Mutating a minibinder against an FCP1 homology domain-containing protein

The target is an FCP1 homology domain-containing protein, or one domain of it, with the sequence: MIKVLLFDLSRTLLFPKDINYKGELNKLHKELSTSANYNFLDHFYLDEEILIYLSDFKNKCNLCIFTSGSIQNAPEIRSRLDEVFERIYSAEEIGFGKKDMESYKFITEDLKVEPREILFVDDSVDNVDTAKSAGLNAITYTSFIKLKEDLEAVLPSN

The starting minibinder has the sequence: SRRDRVLSSRFWARIIETLRRNLRAFRARRRAGEPLRLTGAQRGQLEMIRRVLADQGSPDPRLAAEVARLYREAEAEVERAR

The predicted pose of the binder on its target:
């Protein structure tokens, strides 16, 4: 039985405003943060439709984030993320990458659950494969419509 | 069992490395008279370490004790800068 929904942040919940930007959001955020004129919301947006949908699961599952960098700490979004998610993990903060099974071992041990009780959602097939190798349930995020279908197929409806 | 799920010695050793590096940097800034401004990542790390020390066991108590000591020193540097 799934007890934890564990979400990637970049390109799963948080998106670049420039549809043509194909790079890493954490890297862009870190680079822009050296400028005094940086306005976060000119570059990024949270998908509120996804967050509202996920909020309905708070009474069924622990909602958590596993991101790679530090963009989750931007004051423009952190408060909203804290409203929806109970815990936010960062590969940069824990010192193991998303392609390192130690990250997933840390998260499962910190949450005091079995790996199979976590459903991990990430837009990267490689990250999903690593999570599966660590014993987690995992799915690839491609769209909100597909996410809804996948979550409804995996979670008990009662 | 859940009791067997403790954070690995590799995790505790990694945290020691990070805390030592950050402490050296914090002290150097204070000696230079520069304000201590934590990055979001540094703040997030300290919050995570505090919670982990309160809630988690270690297979090597010496590593956990060293993390606790370094964390208290780092917290003192942050408090001194407020």

Nothing here rests on binding measurements; every structure and every outcome is a computed prediction.

Round 1 applies Arg2→Ser/Leu7→Met/Ala41→Arg/Arg51→Val to the binder. Arg2 has no lasting contact, Leu7 rests against target Phe106 and Glu109, and Ala41 against target Glu92. Arg51 forms a salt bridge with target Asp110, close to the target's like-charged Arg87. The variant is predicted to bind worse, and the starting design remains the current lead. The model cannot place it reliably, so the lost salt bridge is only one possible cause.

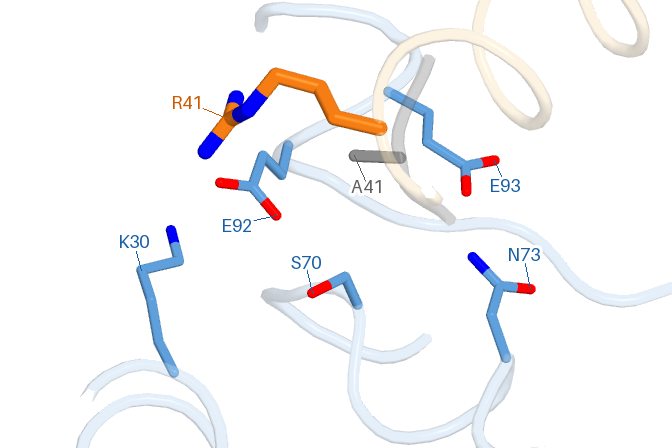
Ala41→Arg near target Asn73, Glu92 and Glu93, overlaid on the earlier pose, with the old side chain gray, the new one orange and target residues blue. The close-ups each come from a single predicted structure, whose polar contacts are dashed; the description keeps to bonds found in a majority of the models.

Round 2 tries Arg2→Lys/Arg5→Pro/Arg51→Gln/Asp55→Asn. Besides Arg2 and the salt-bridging Arg51, this replaces Arg5, which lies against target Glu109, and Asp55, which grazes target Lys112. Predicted binding is reduced. No dependable pose emerges, but removing positive charge near the target's acidic Glu109 and Asp110 may contribute.

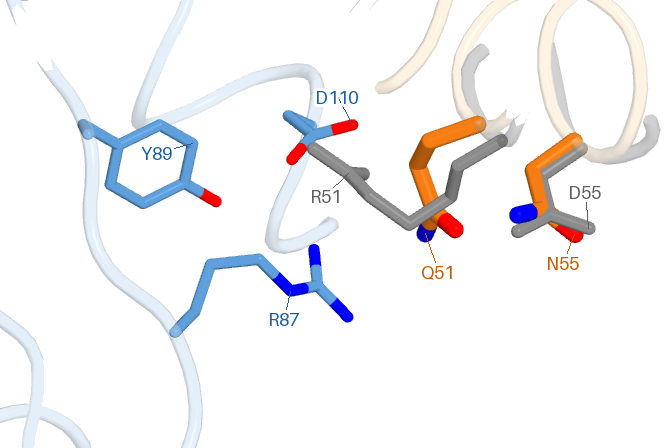
Arg51→Gln/Asp55→Asn near target Arg87, Tyr89 and Asp110, overlaid on the earlier pose.

Round 3 makes Phe11→Met/Arg14→Glu/Met48→Lys/Gln56→Glu. Phe11 contacts target Phe96 and Phe106, and Met48 target Ile94 and Phe106. Arg14 lies along target Gly95 and Phe96, hydrogen bonding to the Gly95 backbone, while Gln56 hydrogen bonds to target Asp110 and Lys112. The set is predicted to weaken binding and leaves the pose uncertain. Plausibly, lysine suits the hydrophobic patch poorly and glutamate is repelled by Asp110.

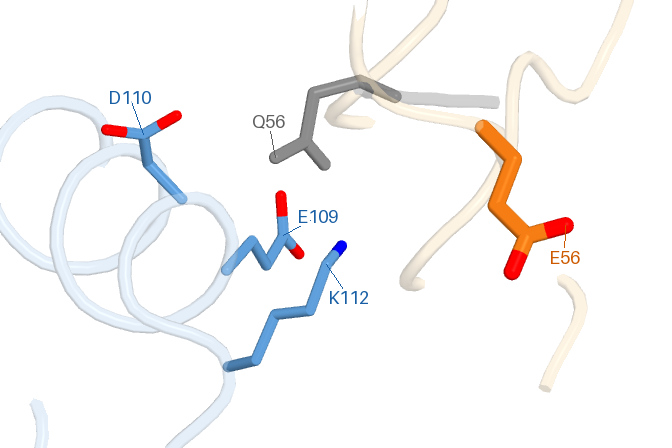
Gln56→Glu near target Glu109, Asp110 and Lys112, overlaid on the earlier pose.

Round 4 introduces Arg2→Trp/Arg10→Leu/Gly40→Thr/Gln45→Asn. Arg2 makes no regular contact, Arg10 meets target Glu102, Gly40 skims target Asn73 and Glu93, and Gln45 leans on that same Glu93. By the model, this variant is less likely to bind. With no trustworthy pose, the effects of losing a charge, adding bulk and shortening a side chain cannot be separated.

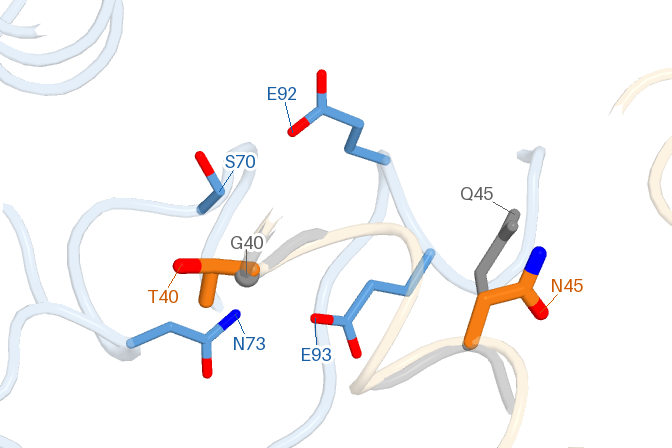
Gln45→Asn/Gly40→Thr near target Asn73, Glu92 and Glu93, overlaid on the earlier pose.

Round 5 tests Met48→Phe alone, where the binder's second helix meets target Ile94 and Phe106. The mutation is predicted to be harmful, and the starting design stays. The complex is too uncertain to show why, though a rigid ring may be harder to accommodate in this design than flexible methionine.

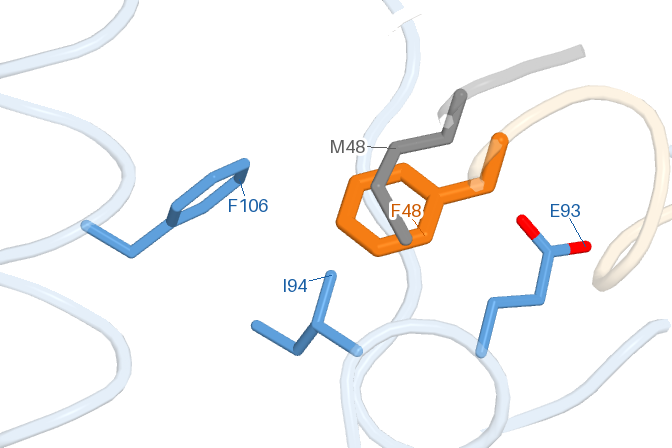
Met48→Phe with target Glu93, Ile94 and Phe106.

Round 6 makes Gln56→Phe, replacing the loop residue that hydrogen bonds to target Asp110 and Lys112. This is predicted to strengthen binding greatly, and the variant becomes the current lead. Phe56 settles against target Phe106, Glu109 and Asp110. Binder Arg5 also gains a hydrogen bond to the Glu109 backbone, although it comes near the like charge of target Lys112. Exposed hydrogen bonds compete with water and often yield little, so burying a ring beside Phe106 is probably the better trade.

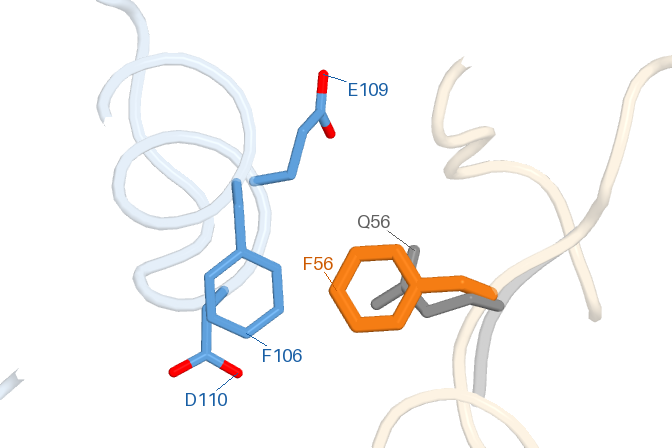
Gln56→Phe with target Phe106, Glu109 and Asp110, the old binder overlaid on the new pose.

Round 7 tries Phe11→Leu. In the current lead, Phe11 extends from the first helix to target Ile94, Phe96 and Phe106. The variant is predicted to bind much worse and is set aside. Leu11 still meets both target rings but no longer reaches Ile94. Binder Arg10 gains a salt bridge to target Glu102, yet Phe56 loses Phe106 and Arg5 loses its backbone hydrogen bond. The smaller side chain seems to leave the hydrophobic patch underfilled in this design.

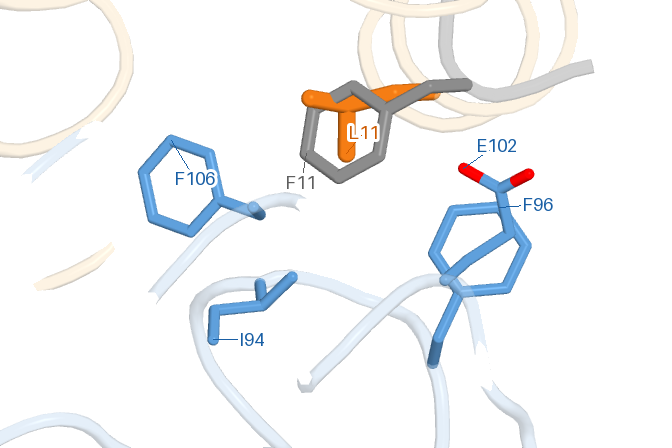
Phe11→Leu with target Ile94, Phe96, Glu102 and Phe106.

In round 8 the mutation is Arg10→Asn. Arg10 now lies against target Phe96 and forms a salt bridge with target Asp100. Predicted binding is reduced, so the arginine stays. Asn10 only brushes Phe96 and Glu102 of the target, probably because a short, neutral side chain can neither cover the ring nor pair with the acid.

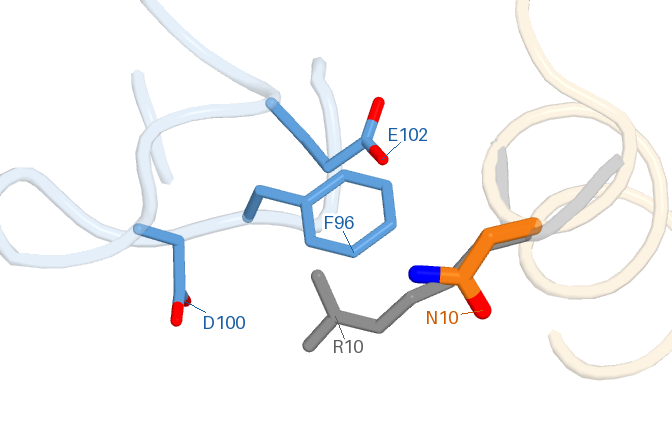
Arg10→Asn with target Phe96, Asp100 and Glu102.

Round 9 combines Phe11→Leu/Ile15→Gln/Ala25→Asp/Met48→Phe. Phe11 and Met48 share target Ile94 and Phe106, with Phe11 also reaching Phe96, whereas Ile15 and Ala25 have no persistent contact. The variant is predicted to bind better and becomes the current lead, carrying all four mutations forward. Leu11 meets target Phe96 and Phe106, Phe48 spans Glu93, Ile94 and Phe106, and Gln15 hydrogen bonds to the Ile94 backbone. Asp25 stays clear of the target. Binder Arg10 adds a salt bridge to Glu102, while binder Val52 leaves Phe106.

Leu11 and Phe48 were each predicted to be harmful alone, so context matters. The larger residue at 48 may fill space vacated at 11, and it now has the support of Phe56, which was absent in round 5. No single mutation can be given the credit.

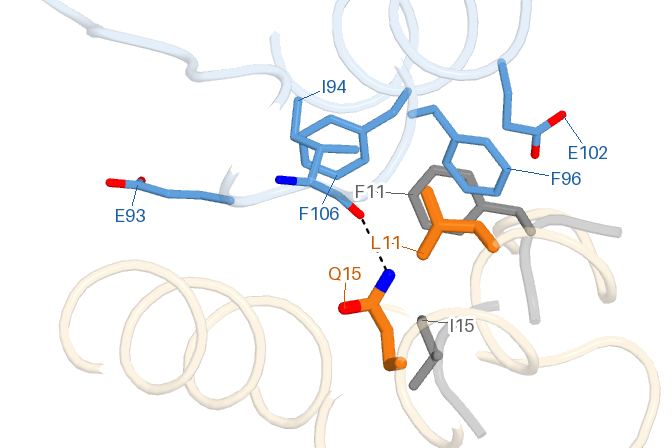
Phe11→Leu/Ile15→Gln with target Glu93, Ile94, Phe96 and Phe106.

Round 10 applies Arg14→Thr/Phe48→Lys/Arg51→Ser/Phe56→Trp. These residues supply, respectively, the hydrogen bond to target Gly95, cover for Ile94 and Phe106, the salt bridge to Asp110, and a ring beside Phe106. The combination is predicted to weaken binding sharply, and the model finds no convincing arrangement. Shortening both arginines while putting a charge on the hydrophobic patch probably removes too much support.

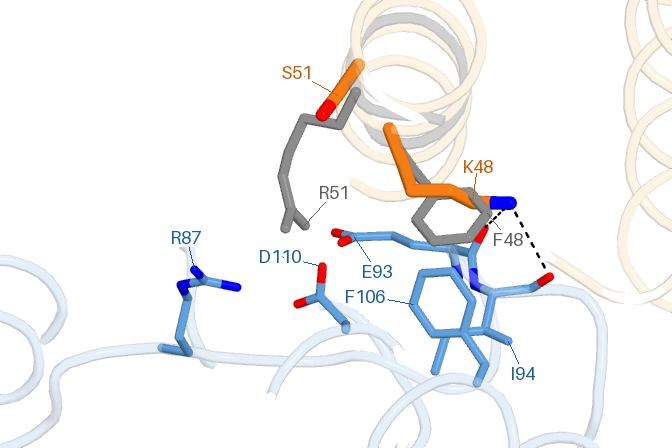
Phe48→Lys/Arg51→Ser with target Arg87, Ile94, Phe106 and Asp110.

Round 11 tests Arg10→Ser/Gly44→Leu/Gln45→Arg/Gly57→Arg. Arg10 pairs with target Asp100 and Glu102, and Gly44 grazes target Glu93. Gln45 rests on Glu93 and hydrogen bonds to the target's Glu92 backbone, while Gly57 has no stable contact. The variant is far less likely to bind, by the model, and its pose is unresolved. Serine cannot keep the salt bridges, and leucine may crowd the space beside Glu93.

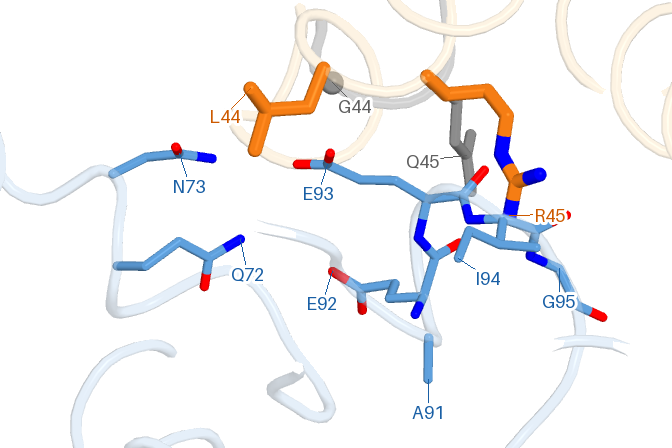
Gln45→Arg/Gly44→Leu near target Asn73, Glu92 and Glu93, overlaid on the earlier pose.

Round 12 makes Arg10→Met/Arg14→His/Gln15→His/Gln45→Phe. Arg10 holds the target's acidic pair, and the others hydrogen bond to the target backbone at Gly95, Ile94 and Glu92, respectively. Predicted binding is greatly reduced. No reliable complex is available to inspect, but methionine and phenylalanine cannot reproduce these polar interactions, and histidine may have the wrong reach.

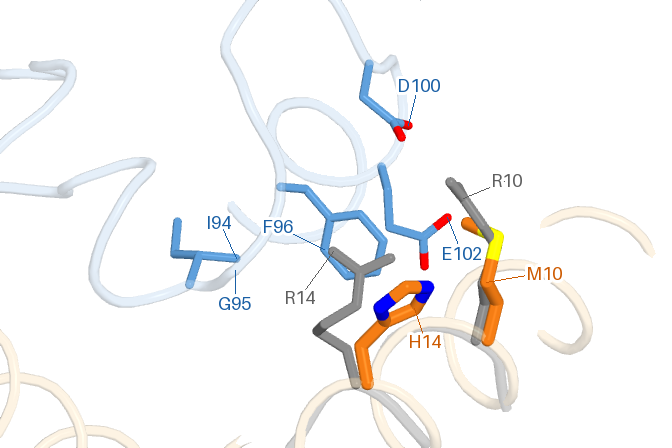
Arg14→His/Arg10→Met near target Gly95, Phe96, Asp100 and Glu102, overlaid on the earlier pose.

Round 13 introduces Leu7→Val/Arg10→Lys/Gln45→His/Phe48→Thr. Leu7 and Phe48 both contact target Phe106, Arg10 bridges to target Asp100 and Glu102, and Gln45 bonds to the target's Glu92 backbone. The set is predicted to be very harmful. Val7, His45 and Thr48 make only glancing contact, and Lys10 keeps Phe96 but loses the salt bridges despite its charge. Binder Val52 regains Phe106, but Ala41 leaves Glu92 and Asp55 approaches the like-charged target Asp110. The smaller side chains appear to loosen the whole interface.

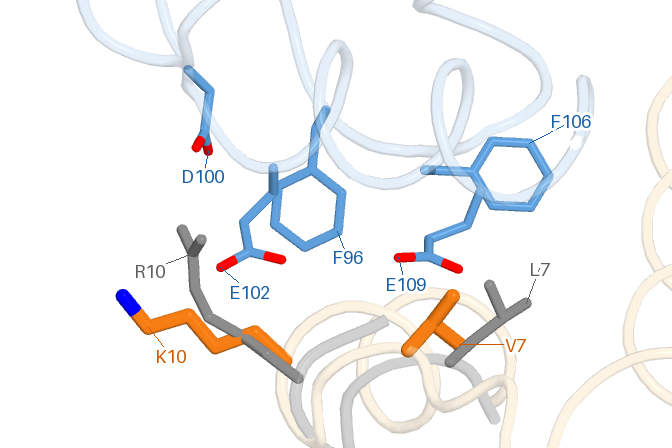
Arg10→Lys/Leu7→Val with target Phe96, Asp100, Glu102, Phe106 and Glu109.

Round 14 tries Arg10→Val alone, at the residue that contacts target Phe96 and pairs with Asp100 and Glu102. The variant is predicted to bind far worse. Val10 still touches Phe96 but forms no salt bridge. Together with round 8, this suggests that the position needs arginine's long, charged side chain, and that hydrophobic contact is not enough.

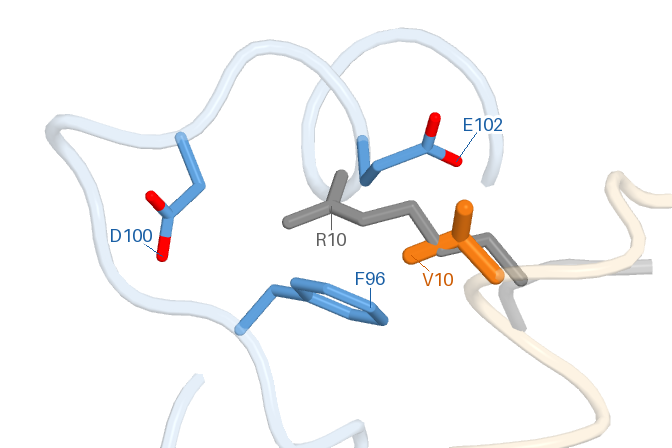
Arg10→Val with target Phe96, Asp100 and Glu102.

Round 15 combines Arg5→Pro/Arg14→Thr/Phe48→Ile/Phe56→Ala. The arginines hydrogen bond to the target backbone at Glu109 and Gly95, and both phenylalanines contact target Phe106. These mutations are predicted to weaken binding severely. The model cannot settle on a pose, perhaps because hydrogen bonds and aromatic contacts are stripped away together.

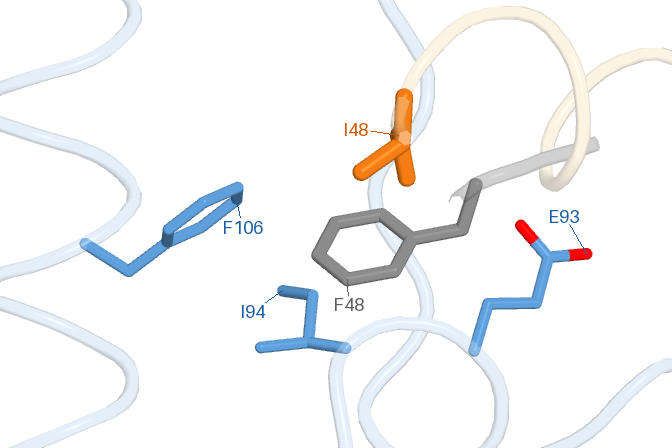
Phe48→Ile with target Glu93, Ile94 and Phe106.

Round 16 applies Arg14→Lys/Ala41→Val/Arg51→Met/Phe56→Trp. On the target, Arg14 bonds to Gly95, Ala41 meets Glu92, Arg51 pairs with Asp110, and Phe56 lies against Phe106, Glu109 and Asp110. Predicted binding is much reduced. Val41 and Trp56 keep their predecessors' partners, but Lys14 loses the hydrogen bond, Met51 exchanges the salt bridge for contact with Phe106, and binder Leu7 leaves Glu109. The lost polar interactions are a likely cause, though the larger side chains may also fit poorly.

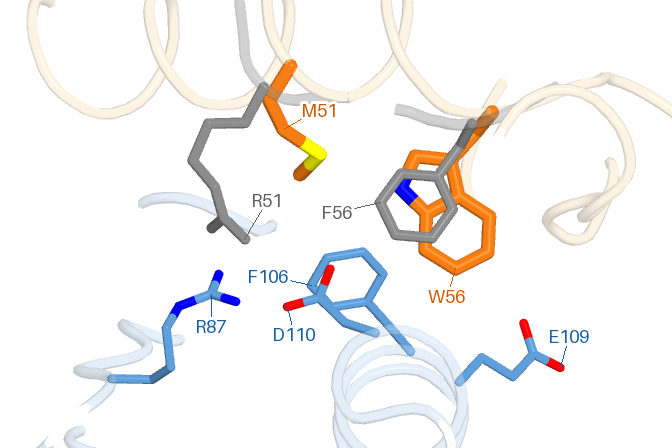
Phe56→Trp/Arg51→Met with target Arg87, Phe106, Glu109 and Asp110.

Round 17 tests Arg14→Ile/Gly44→Tyr/Gln45→Met/Phe56→Tyr. Arg14 and Gln45 bond to the target backbone, Gly44 skims target Glu93, and Phe56 sits beside target Phe106. By the model, the variant is much less likely to bind, and its placement is uncertain. The side chains of isoleucine and methionine cannot donate those hydrogen bonds, and Tyr44 may be too bulky.

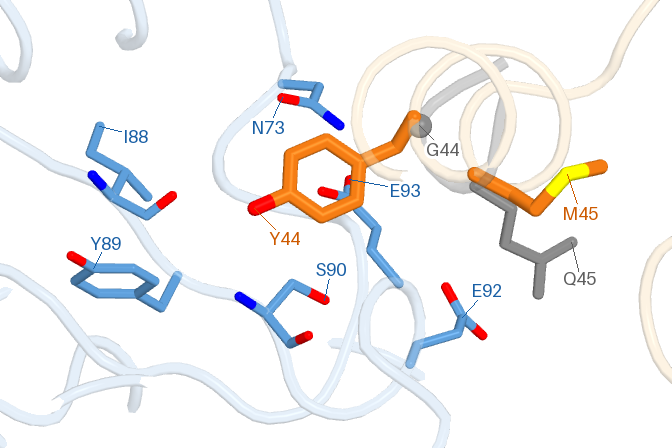
Gly44→Tyr/Gln45→Met near target Asn73, Tyr89, Glu92 and Glu93, overlaid on the earlier pose.

Round 18 makes Gln15→Tyr, at the residue that hydrogen bonds to the target's Ile94 backbone. The mutation is predicted to be strongly harmful. Tyr15 keeps that bond and adds contact with Ile94, while binder Ala41 loses target Glu92. The ring may shift the binder, but the contacts do not explain so large an effect.

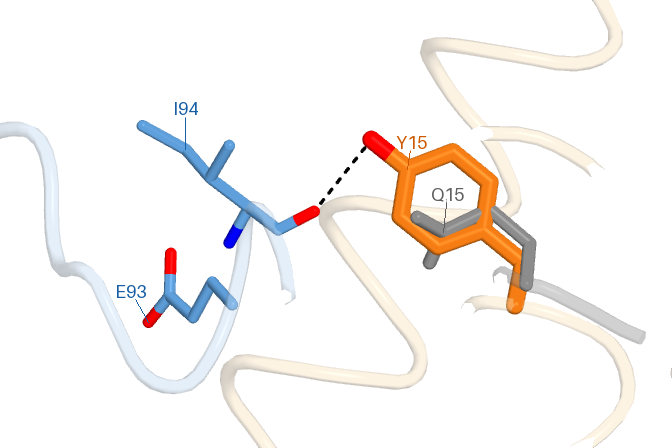
Gln15→Tyr with target Glu93 and Ile94.

The best design overall is the lead from round 9, carrying Phe11→Leu/Ile15→Gln/Ala25→Asp/Met48→Phe/Gln56→Phe. It is predicted to bind far better than the starting design, and its interface is modelled with confidence. Its sequence is: SRRDRVLSSRLWARQIETLRRNLRDFRARRRAGEPLRLTGAQRGQLEFIRRVLADFGSPDPRLAAEVARLYREAEAEVERAR

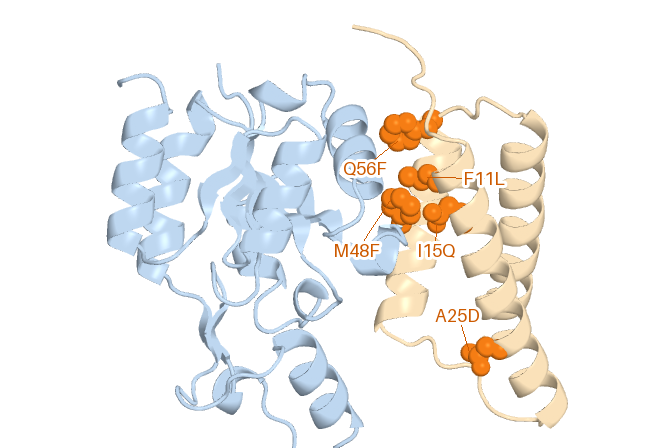
The final complex, with the target pale blue, the binder pale orange and the side chains that differ from the start as orange spheres.

The predictions favor a binder that covers the target's hydrophobic Ile94, Phe96 and Phe106. Binder Leu7, Leu11, Phe48 and Phe56 do this, with the clearest evidence for phenylalanine at 56. Positions 11 and 48 are best chosen together, since leucine and phenylalanine there are favored only as part of a combination.

Around that patch, the predictions favor long polar side chains. Binder Arg10 pairs with target Asp100 and Glu102, and binder Arg51 with target Asp110. Binder Arg5, Arg14, Gln15 and Gln45 hydrogen bond to the target backbone at Glu109, Gly95, Ile94 and Glu92, respectively. Single mutations argue against short, neutral residues at 10 and tyrosine at 15. Combined mutations argue, less directly, against charged or small residues at 48, bulk at 44, and replacing Arg14 or Arg51.